# Shaping a minibinder for an Endozoicomonas HAD family hydrolase

The starting design is a 66-residue minibinder that lays two helices, joined by a long loop, against a HAD family hydrolase from Endozoicomonas. All structures and outcomes here are computed predictions, and real binding may differ.

Target sequence: MERKEYSLVVFDWDGTLIDSVPNIVTALAKAAESLGLPVLADEVYKGIIGLSLGEAITTLYPDLDEDRLVAYREAYRDFHLELEQQPSRPYPGVTQGLEFLKNTGIKMAVATGKRRAGLNRSMTANDYQSFFEASRTADDAHSKPHPMMLEQLLDEFHVTADQTLMVGDSGFDLAMAANAGIDSVGVTYGAQNKSNLKEYQPVHTVDSFDELIDWLGRH

Starting binder: MDPDIKALLNIAERYLKMAAEGRPGKYGSDDEEDVDAEQKAYDMPTNASQARHALRQVVEILEAQQ

Computed backbone of the complex, before any changes:
């Protein structure tokens, strides 16, 4: 079997590199509790992470009037900011894996649904800016699964789709890659489980970042 | 009704609505012509799959509540 070498690896951020899903879920649950709304199971809250915050709230709690919707949004933001005072840390193996990839000369970039300000704070908190030569955020392009984030990165790095890999934790990441003609790897430790990720036909799924690094060495 | 099941059904319905109609948000008026047709076309299969994931969770909860 011929092994494929990638020149560019593009990562999602939350749920892929940074273990931030628990703080999001906890903030949603605390906001619900603070307004006397039903507190849902963690897996239910994970199901809306692909939606905007406004869409998520109206989906989970459709009976909220406009004033209570605003109150929920503000409560969520306050709890999430408080939780992020202990900033979300990388998943096990991510820092060492990124160091390894940098030392082998593979270029790395980020394609995230975060806004630019949020990505900048998280990169600074983890001292990760030096790993990534470029990034695309919700401020820069159409939303996943539209391929624009990846198409812009291909143009910037002067690489082709077949030289590029997308790594993500949700069907939105994997579908974005498919829409751009780019191979993808699904990580199972983030927002969506292995069964759901496989439906988007990634070339591989990994249960840890160490497995991704091992796979890239053998792929 | 189990509040988790009710929320998952709402999630499935939202994703199906988005698959059929396109994105809300900045385009959040049902009577507006500002639906991004290109974004909608890329969204539709993924939104349908997300709805199916939510429905599968409902089935799993009901089966576990035996």
């Amino acid at each position: 079997m011929e092994r494929k070498e990638y020149s560019l690896v593009v990562f999602d951020w939350d749920g892929t590199l940074i273990d931030s899903v628990p703080n999001i879920v906890t903030a949603l649950a605390k906001a619900a509790e603070s307004l006397g709304l039903p507190v849902l199971a963690d897996e239910v809250y994970k199901g809306i992470i692909g939606l905007s915050l406004g869409e998520a709230i109206t989906t989970l709690y459709p009976d909220l009037d406009e004033d209570r919707l605003v109150a929920y949004r503000e409560a969520y933001r306050d709890f999430h900011l408080e939780l992020e005072q202990q900033p979300s840390r990388p998943y096990p193996g991510v820092t060492q894996g990124l160091e390894f990839l940098k030392n082998t000369g593979i270029k790395m970039a980020v394609a995230t649904g975060k806004r630019r300000a949020g990505l900048n704070r998280s990169m600074t908190a983890n001292d990760y800016q030096s790993f990534f030569e470029a990034s695309r955020t919700a401020d820069d392009a159409h939303s996943k699964p539209h391929p624009m984030m990846l198409e812009q990165l291909l143009d910037e790095f002067h690489v082709t789709a077949d030289q590029t890999l997308m790594v993500g934790d949700s069907g939105f990441d994997l579908a974005m890659a498919a829409n751009a003609g780019i191979d993808s790897v699904g990580v199972t430790y983030g927002a969506q489980n292995k069964s759901n990720l496989k439906e988007y036909q990634p070339v591989h799924t990994v249960d840890s970042f160490d497995e991704l690094i091992d796979w890239l060495g053998r792929h | 009704m189990d509040p988790d099941i009710k929320a998952l059904l709402n999630i499935a319905e939202r994703y199906l609505k988005m698959a059929a109609e396109g994105r809300p948000g900045k385009y959040g008026s049902d009577d507006e012509e500002d639906v991004d047709a290109e974004q909608k076309a890329y969204d539709m299969p993924t939104n349908a799959s997300q709805a199916r994931h939510a429905l599968r969770q409902v089935v799993e909860i009901l089966e576990a509540q035996q």

The first helix covers the target's Val44, Ile48, Leu51 and Thr59. The second runs from target His146 past Phe172 to Asn196, Glu199 and Tyr200. Each round makes swaps in the template, the best binder so far.

## Round 1: Arg14Val and Gly28Leu

What if Arg14, hydrogen-bonded to target Thr58, becomes valine while the loop's unengaged Gly28 becomes leucine? The pair is predicted to destabilize the complex and is dropped. Leu28 settles against target Ile48, Ile49 and Leu53, and the loop gains backbone hydrogen bonds, but both helices lose contacts, which may outweigh those gains.

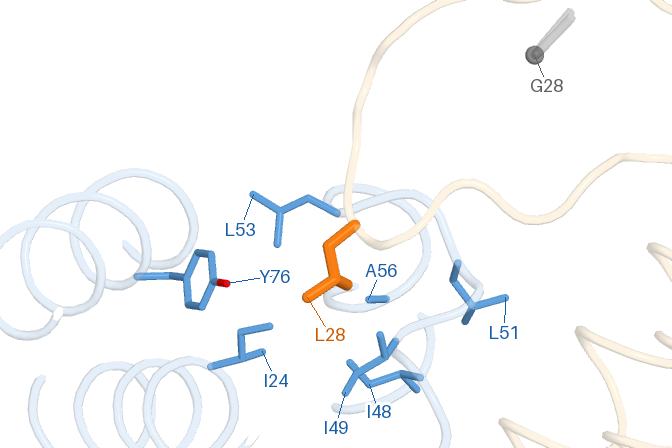
Gly28Leu near target Ile48, Ile49 and Leu53, with the old residue gray, the new one orange and target residues blue. Each close-up shows one of several predicted models, with close polar atoms joined by dashes; only those that persist from model to model count as bonds in the text.

## Round 2: Asp4Lys and Arg52His

Asp4 hydrogen-bonds to the backbone of target Ala41, and Arg52 forms a salt bridge with target Glu199. How do lysine and histidine compare? They are predicted to destabilize the complex, so the template stands. Lys4 loses the backbone bond and His52 trades the salt bridge for a hydrogen bond, plausibly loosening both ends of the interface.

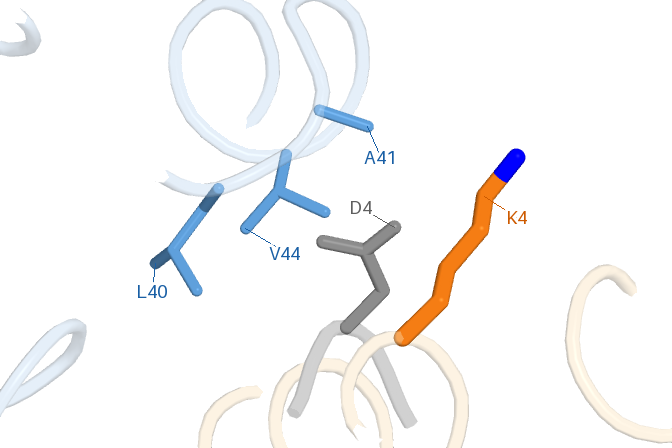
Asp4Lys beside target Leu40, Ala41 and Val44.

## Round 3: Asp4Phe, Glu38Leu and Arg56His

Asp4 bonds to target Ala41, Glu38 to target His146, and Arg56 to target Asn196 and Glu199. What happens with phenylalanine, leucine and histidine in their places? Strong destabilization is predicted, and the swaps are discarded. The binder can no longer be placed reliably, perhaps because so many polar anchors go at once.

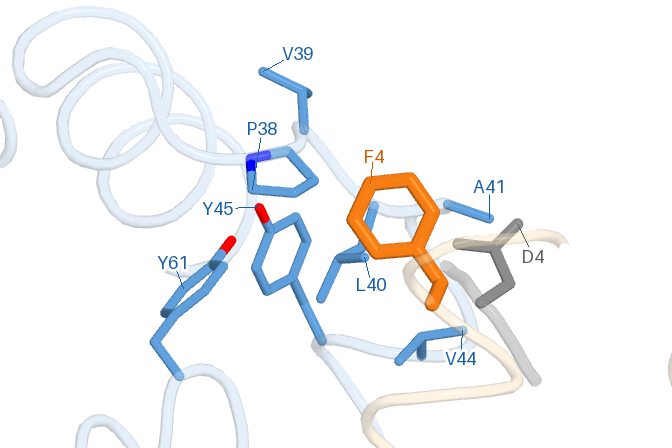
Asp4Phe, overlaid on the template's pose, near target Leu40, Ala41 and Val44.

## Round 4: Gln50Val

Gln50, in the second helix, rests on target Phe172 and hydrogen-bonds to target Gln192 and Tyr200. What does valine do here? This swap alone is predicted to destabilize the complex severely, so glutamine stays. The binding arrangement becomes uncertain, probably because short, nonpolar valine cannot supply those bonds.

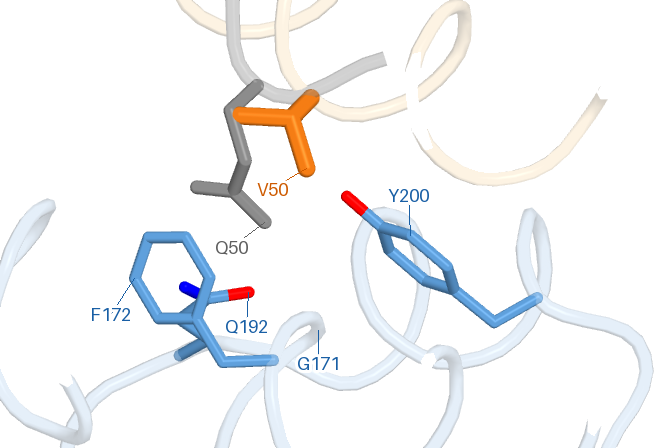
Gln50Val among target Phe172, Gln192 and Tyr200.

## Round 5: Arg14Tyr

How does tyrosine fare in place of Arg14, which meets target Thr58 and Thr59 from the first helix? Predicted stability is essentially unchanged, and the template keeps arginine. Tyr14 leans on target Leu51 and hydrogen-bonds to target Glu55, apparently an even trade.

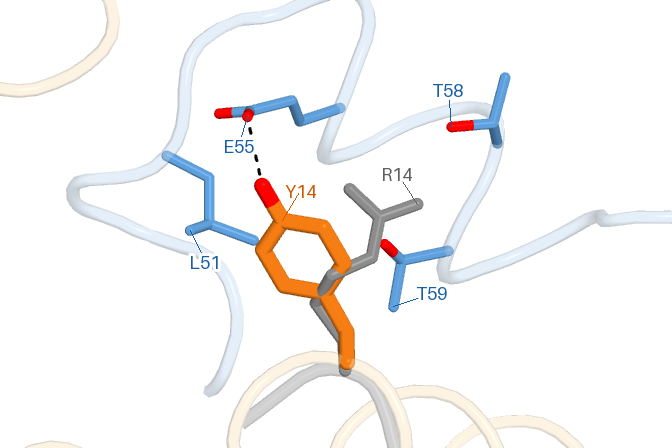
Arg14Tyr with target Leu51, Glu55, Thr58 and Thr59.

## Round 6: Asp34Pro

Asp34 sits in the loop without a lasting target contact. Does proline there matter? It is predicted to stabilize the complex and joins the template. Pro34 also stays clear of the target, so contacts do not explain the gain. Proline restricts the backbone and may favor a suitable loop shape.

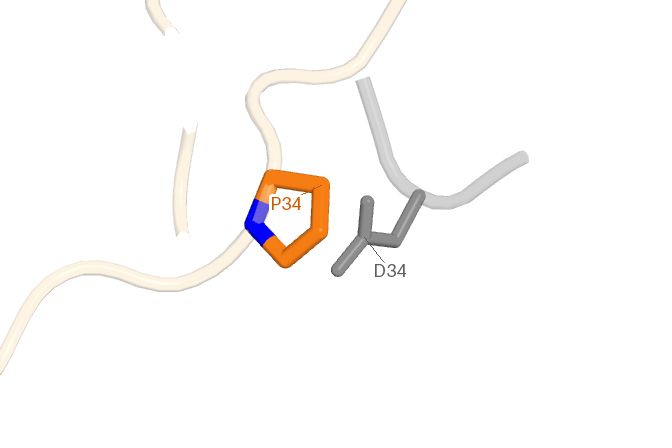
Asp34Pro, with no target residue near enough to draw.

## Round 7: Thr46Met and His53Asn

In the second helix, Thr46 touches target Phe172, and His53 hydrogen-bonds to target Asn196 and Tyr200. What comes of methionine and asparagine? The prediction is a destabilized complex, and neither is kept. Met46 reaches more of the target, including Pro145 and Tyr200, but Asn53 only grazes target Asn196. The lost hydrogen bonds may matter more than the added packing.

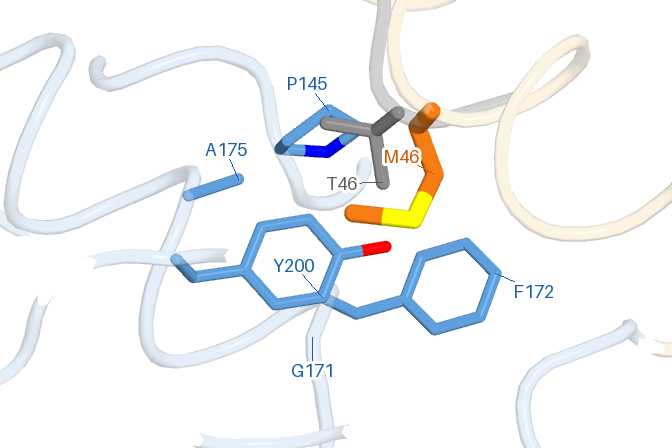
Thr46Met near target Pro145, Phe172 and Tyr200.

## Round 8: Asp36Tyr

What if loop residue Asp36, which just brushes target His142, becomes tyrosine? The swap is predicted to destabilize the complex sharply and is set aside. Tyr36 lies against His142, while binder Gln39 loses its bond to that histidine and binder Tyr15 its bond to target Gly47. The bulky ring may nudge the binder out of position.

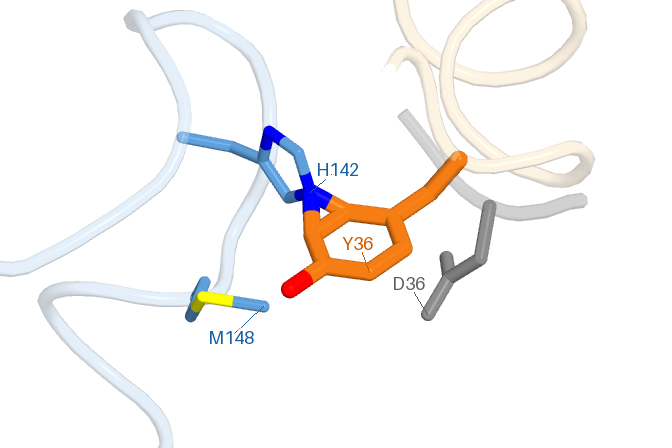
Asp36Tyr beside target His142 and Met148.

## Round 9: Ala7Phe, Ile11Gln and Gln50Glu

Ala7 touches target Leu40, Ile11 sits on target Gly47, Ile48 and Thr59, and Gln50 engages target Phe172, Gln192 and Tyr200. How do phenylalanine, glutamine and glutamate fare? Together they are predicted to destabilize the complex greatly, leaving the template as it is.

Phe7 finds target Val44 and Ile48, but Gln11 and Glu50 make hydrogen bonds without their predecessors' packing, and binder Asp4 loses its bond to target Ala41. Lost nonpolar contact is a plausible cause, though no swap can be singled out.

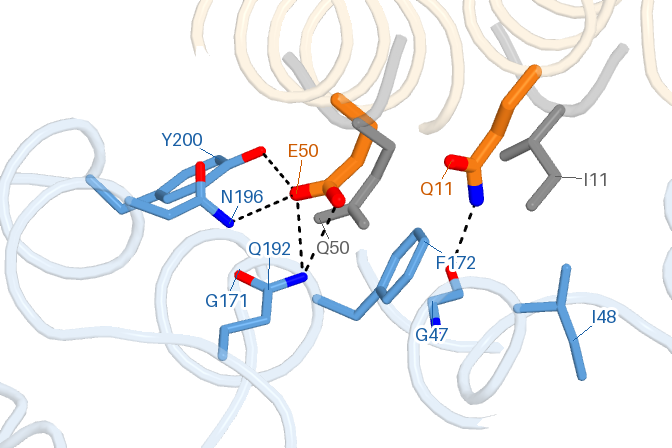
Gln50Glu and Ile11Gln with target Gly47, Ile48, Phe172, Gln192 and Tyr200.

## Round 10: Gly25Pro, Ala48Leu and Ser49Lys

Gly25 in the loop and Ala48 in the second helix have no regular target partner, while Ser49 touches target Tyr200. What do proline, leucine and lysine bring? The trio is predicted to stabilize the complex and is carried forward. Only Lys49 meets the target, at Glu199 and Tyr200. Its positive charge near the glutamate could help, as could a stiffer loop.

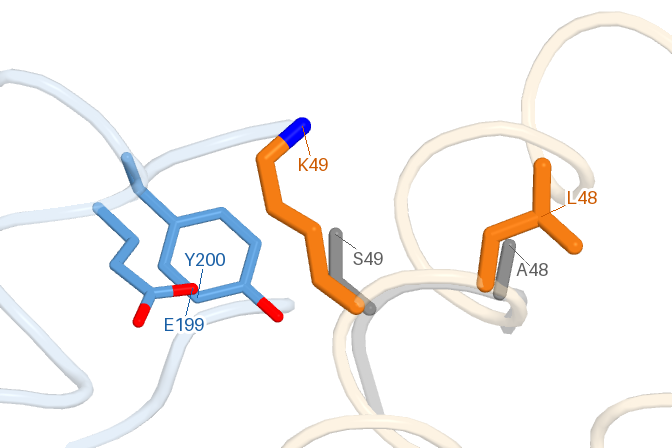
Ser49Lys and Ala48Leu with target Glu199 and Tyr200.

## Round 11: Lys26Ala

What follows from trimming Lys26, a loop residue with no persistent target contact, to alanine? The complex is predicted to be about as stable as before, and lysine remains. Ala26 is equally unengaged, suggesting this side chain contributes little in this template.

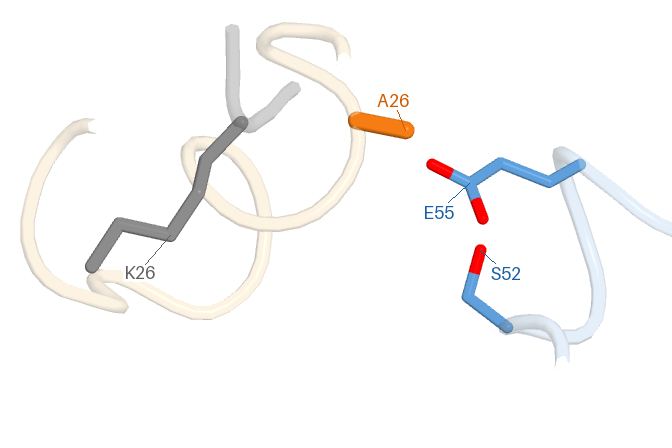
Lys26Ala near target Ser52 and Glu55.

## Round 12: Gly28Leu and Asp43Asn

Gly28 still lacks a steady partner, and Asp43 in the second helix skims target Lys144 and Pro145. What about leucine and asparagine? These swaps are predicted to stabilize the complex, and both enter the template.

Asn43 remains peripheral. Leu28 nestles against target Ile48, Ile49 and Leu53, its backbone hydrogen-bonding to that of target Ile49 and Leu51. Covering this greasy patch probably helps anchor the loop. Since Leu28 makes the same contacts in round 1, the different outcome may reflect its companion swap or the changed template.

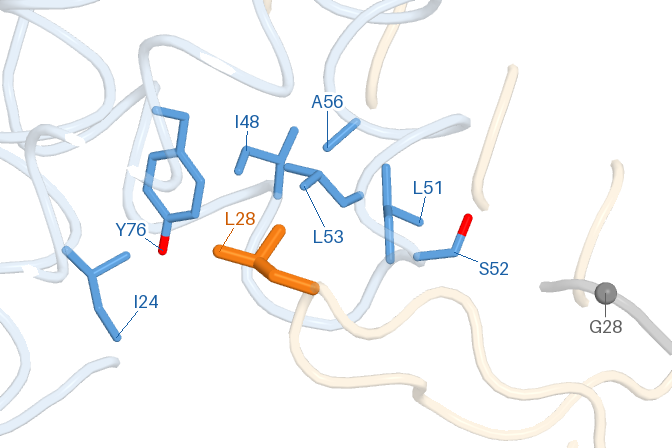
Gly28Leu among target Ile48, Leu51, Leu53 and Tyr76.

## Round 13: Arg14Lys and Lys49Ala

Arg14 now rests on target Leu51, and Lys49 on target Tyr200. Do lysine and alanine shift the balance? No appreciable change in stability is predicted, so the template holds. Lys14 adds a salt bridge to target Glu55, while Ala49 hardly reaches Tyr200 and binder Gln50 loses its bond to that tyrosine. The effects may cancel.

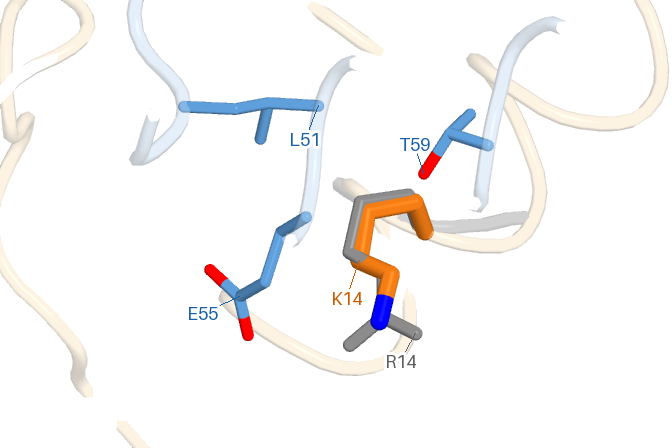
Arg14Lys beside target Leu51, Glu55 and Thr59.

## Round 14: Tyr42Ser, His53Tyr and Gln57Leu

Along the second helix, Tyr42 lies against target His146, Pro147 and Asn179, His53 bonds to target Asn196 and Tyr200, and Gln57 grazes target Glu43. What if they become serine, tyrosine and leucine? The set is predicted to destabilize the complex heavily and is not adopted.

Ser42 scarcely reaches the target, Tyr53 bonds to target Asn193 instead, and Leu57 stays marginal. Losing both Tyr42's ring and His53's bonds is the likely cost.

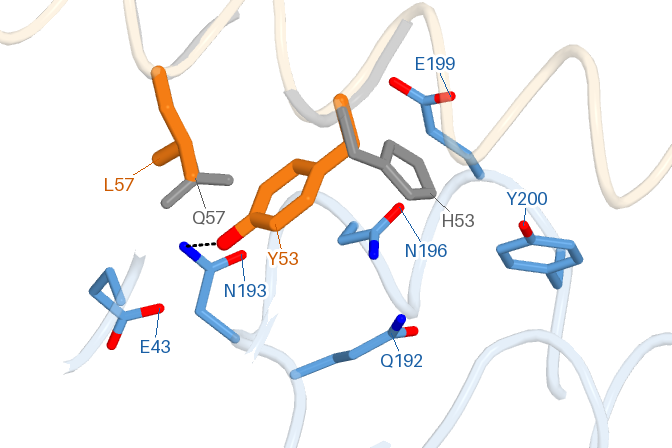
His53Tyr and Gln57Leu with target Glu43, Asn193, Asn196 and Tyr200.

## Round 15: Tyr15Arg, Leu28Phe and Asp30Ser

Tyr15 bonds to target Gly47, Leu28 covers the greasy patch, and Asp30 pairs with target Arg73 and the backbone of target Leu53 and Gly54. How do arginine, phenylalanine and serine compare? A large destabilization is predicted, and the template is retained.

Arg15 keeps the Gly47 bond and Phe28 reaches target Ile24 and Tyr76, but Ser30 disengages and binder residues 27 to 29 lose their backbone pairing. The larger ring, the missing carboxylate or both may unseat the loop.

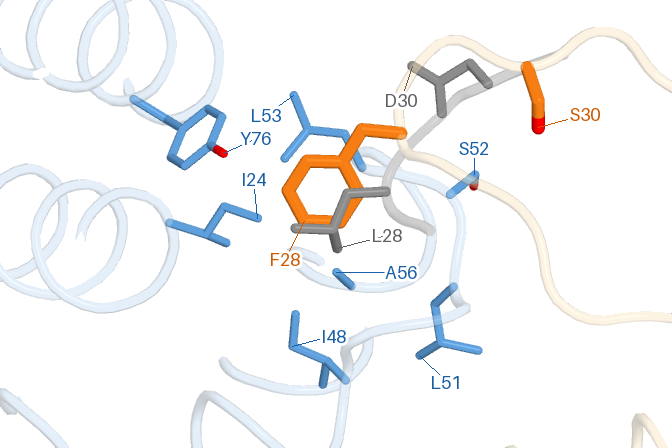
Leu28Phe and Asp30Ser near target Ile24, Ile48, Leu53 and Tyr76.

## The resulting design

The best design is the template from round 12, carrying Gly25Pro, Gly28Leu, Asp34Pro, Asp43Asn, Ala48Leu and Ser49Lys. Its interface is modelled with confidence, and its complex is predicted to be far more stable than the starting one.

Final binder: MDPDIKALLNIAERYLKMAAEGRPPKYLSDDEEPVDAEQKAYNMPTNLKQARHALRQVVEILEAQQ

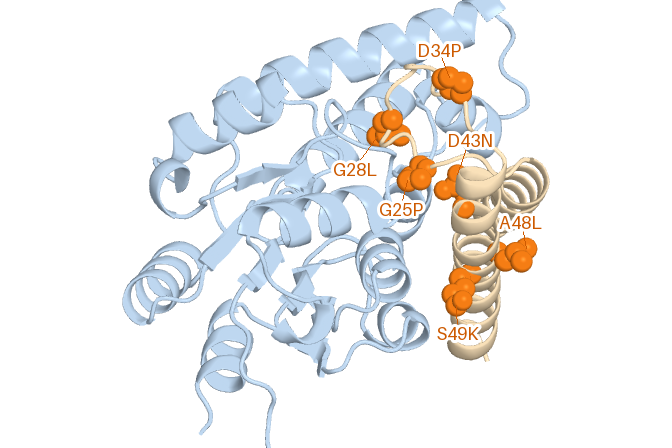
The whole complex, with the target pale blue, the binder pale orange and side chains that differ from the start as orange spheres.

## What this target wants

On the binder's first helix, the predictions favor a hydrogen-bond acceptor at Asp4, a nonpolar Ile11 against target Ile48, and Tyr15 reaching target Gly47. Position 14 appears to accept several long side chains with polar ends.

On the second helix, they favor an aromatic Tyr42 by target His146, hydrogen bonds from Gln50 and His53 around target Tyr200, and positive Arg52 and Arg56 facing target Glu199. Of these, only Gln50 is tested alone.

In the loop, they favor proline at 34 and, in the later template, a medium-sized hydrophobic Leu28, with neighboring backbone paired to the target and an acidic Asp30 meeting target Arg73.

They disfavor valine at 50, tyrosine at 36, and combinations that give up established hydrogen bonds or salt bridges for extra bulk.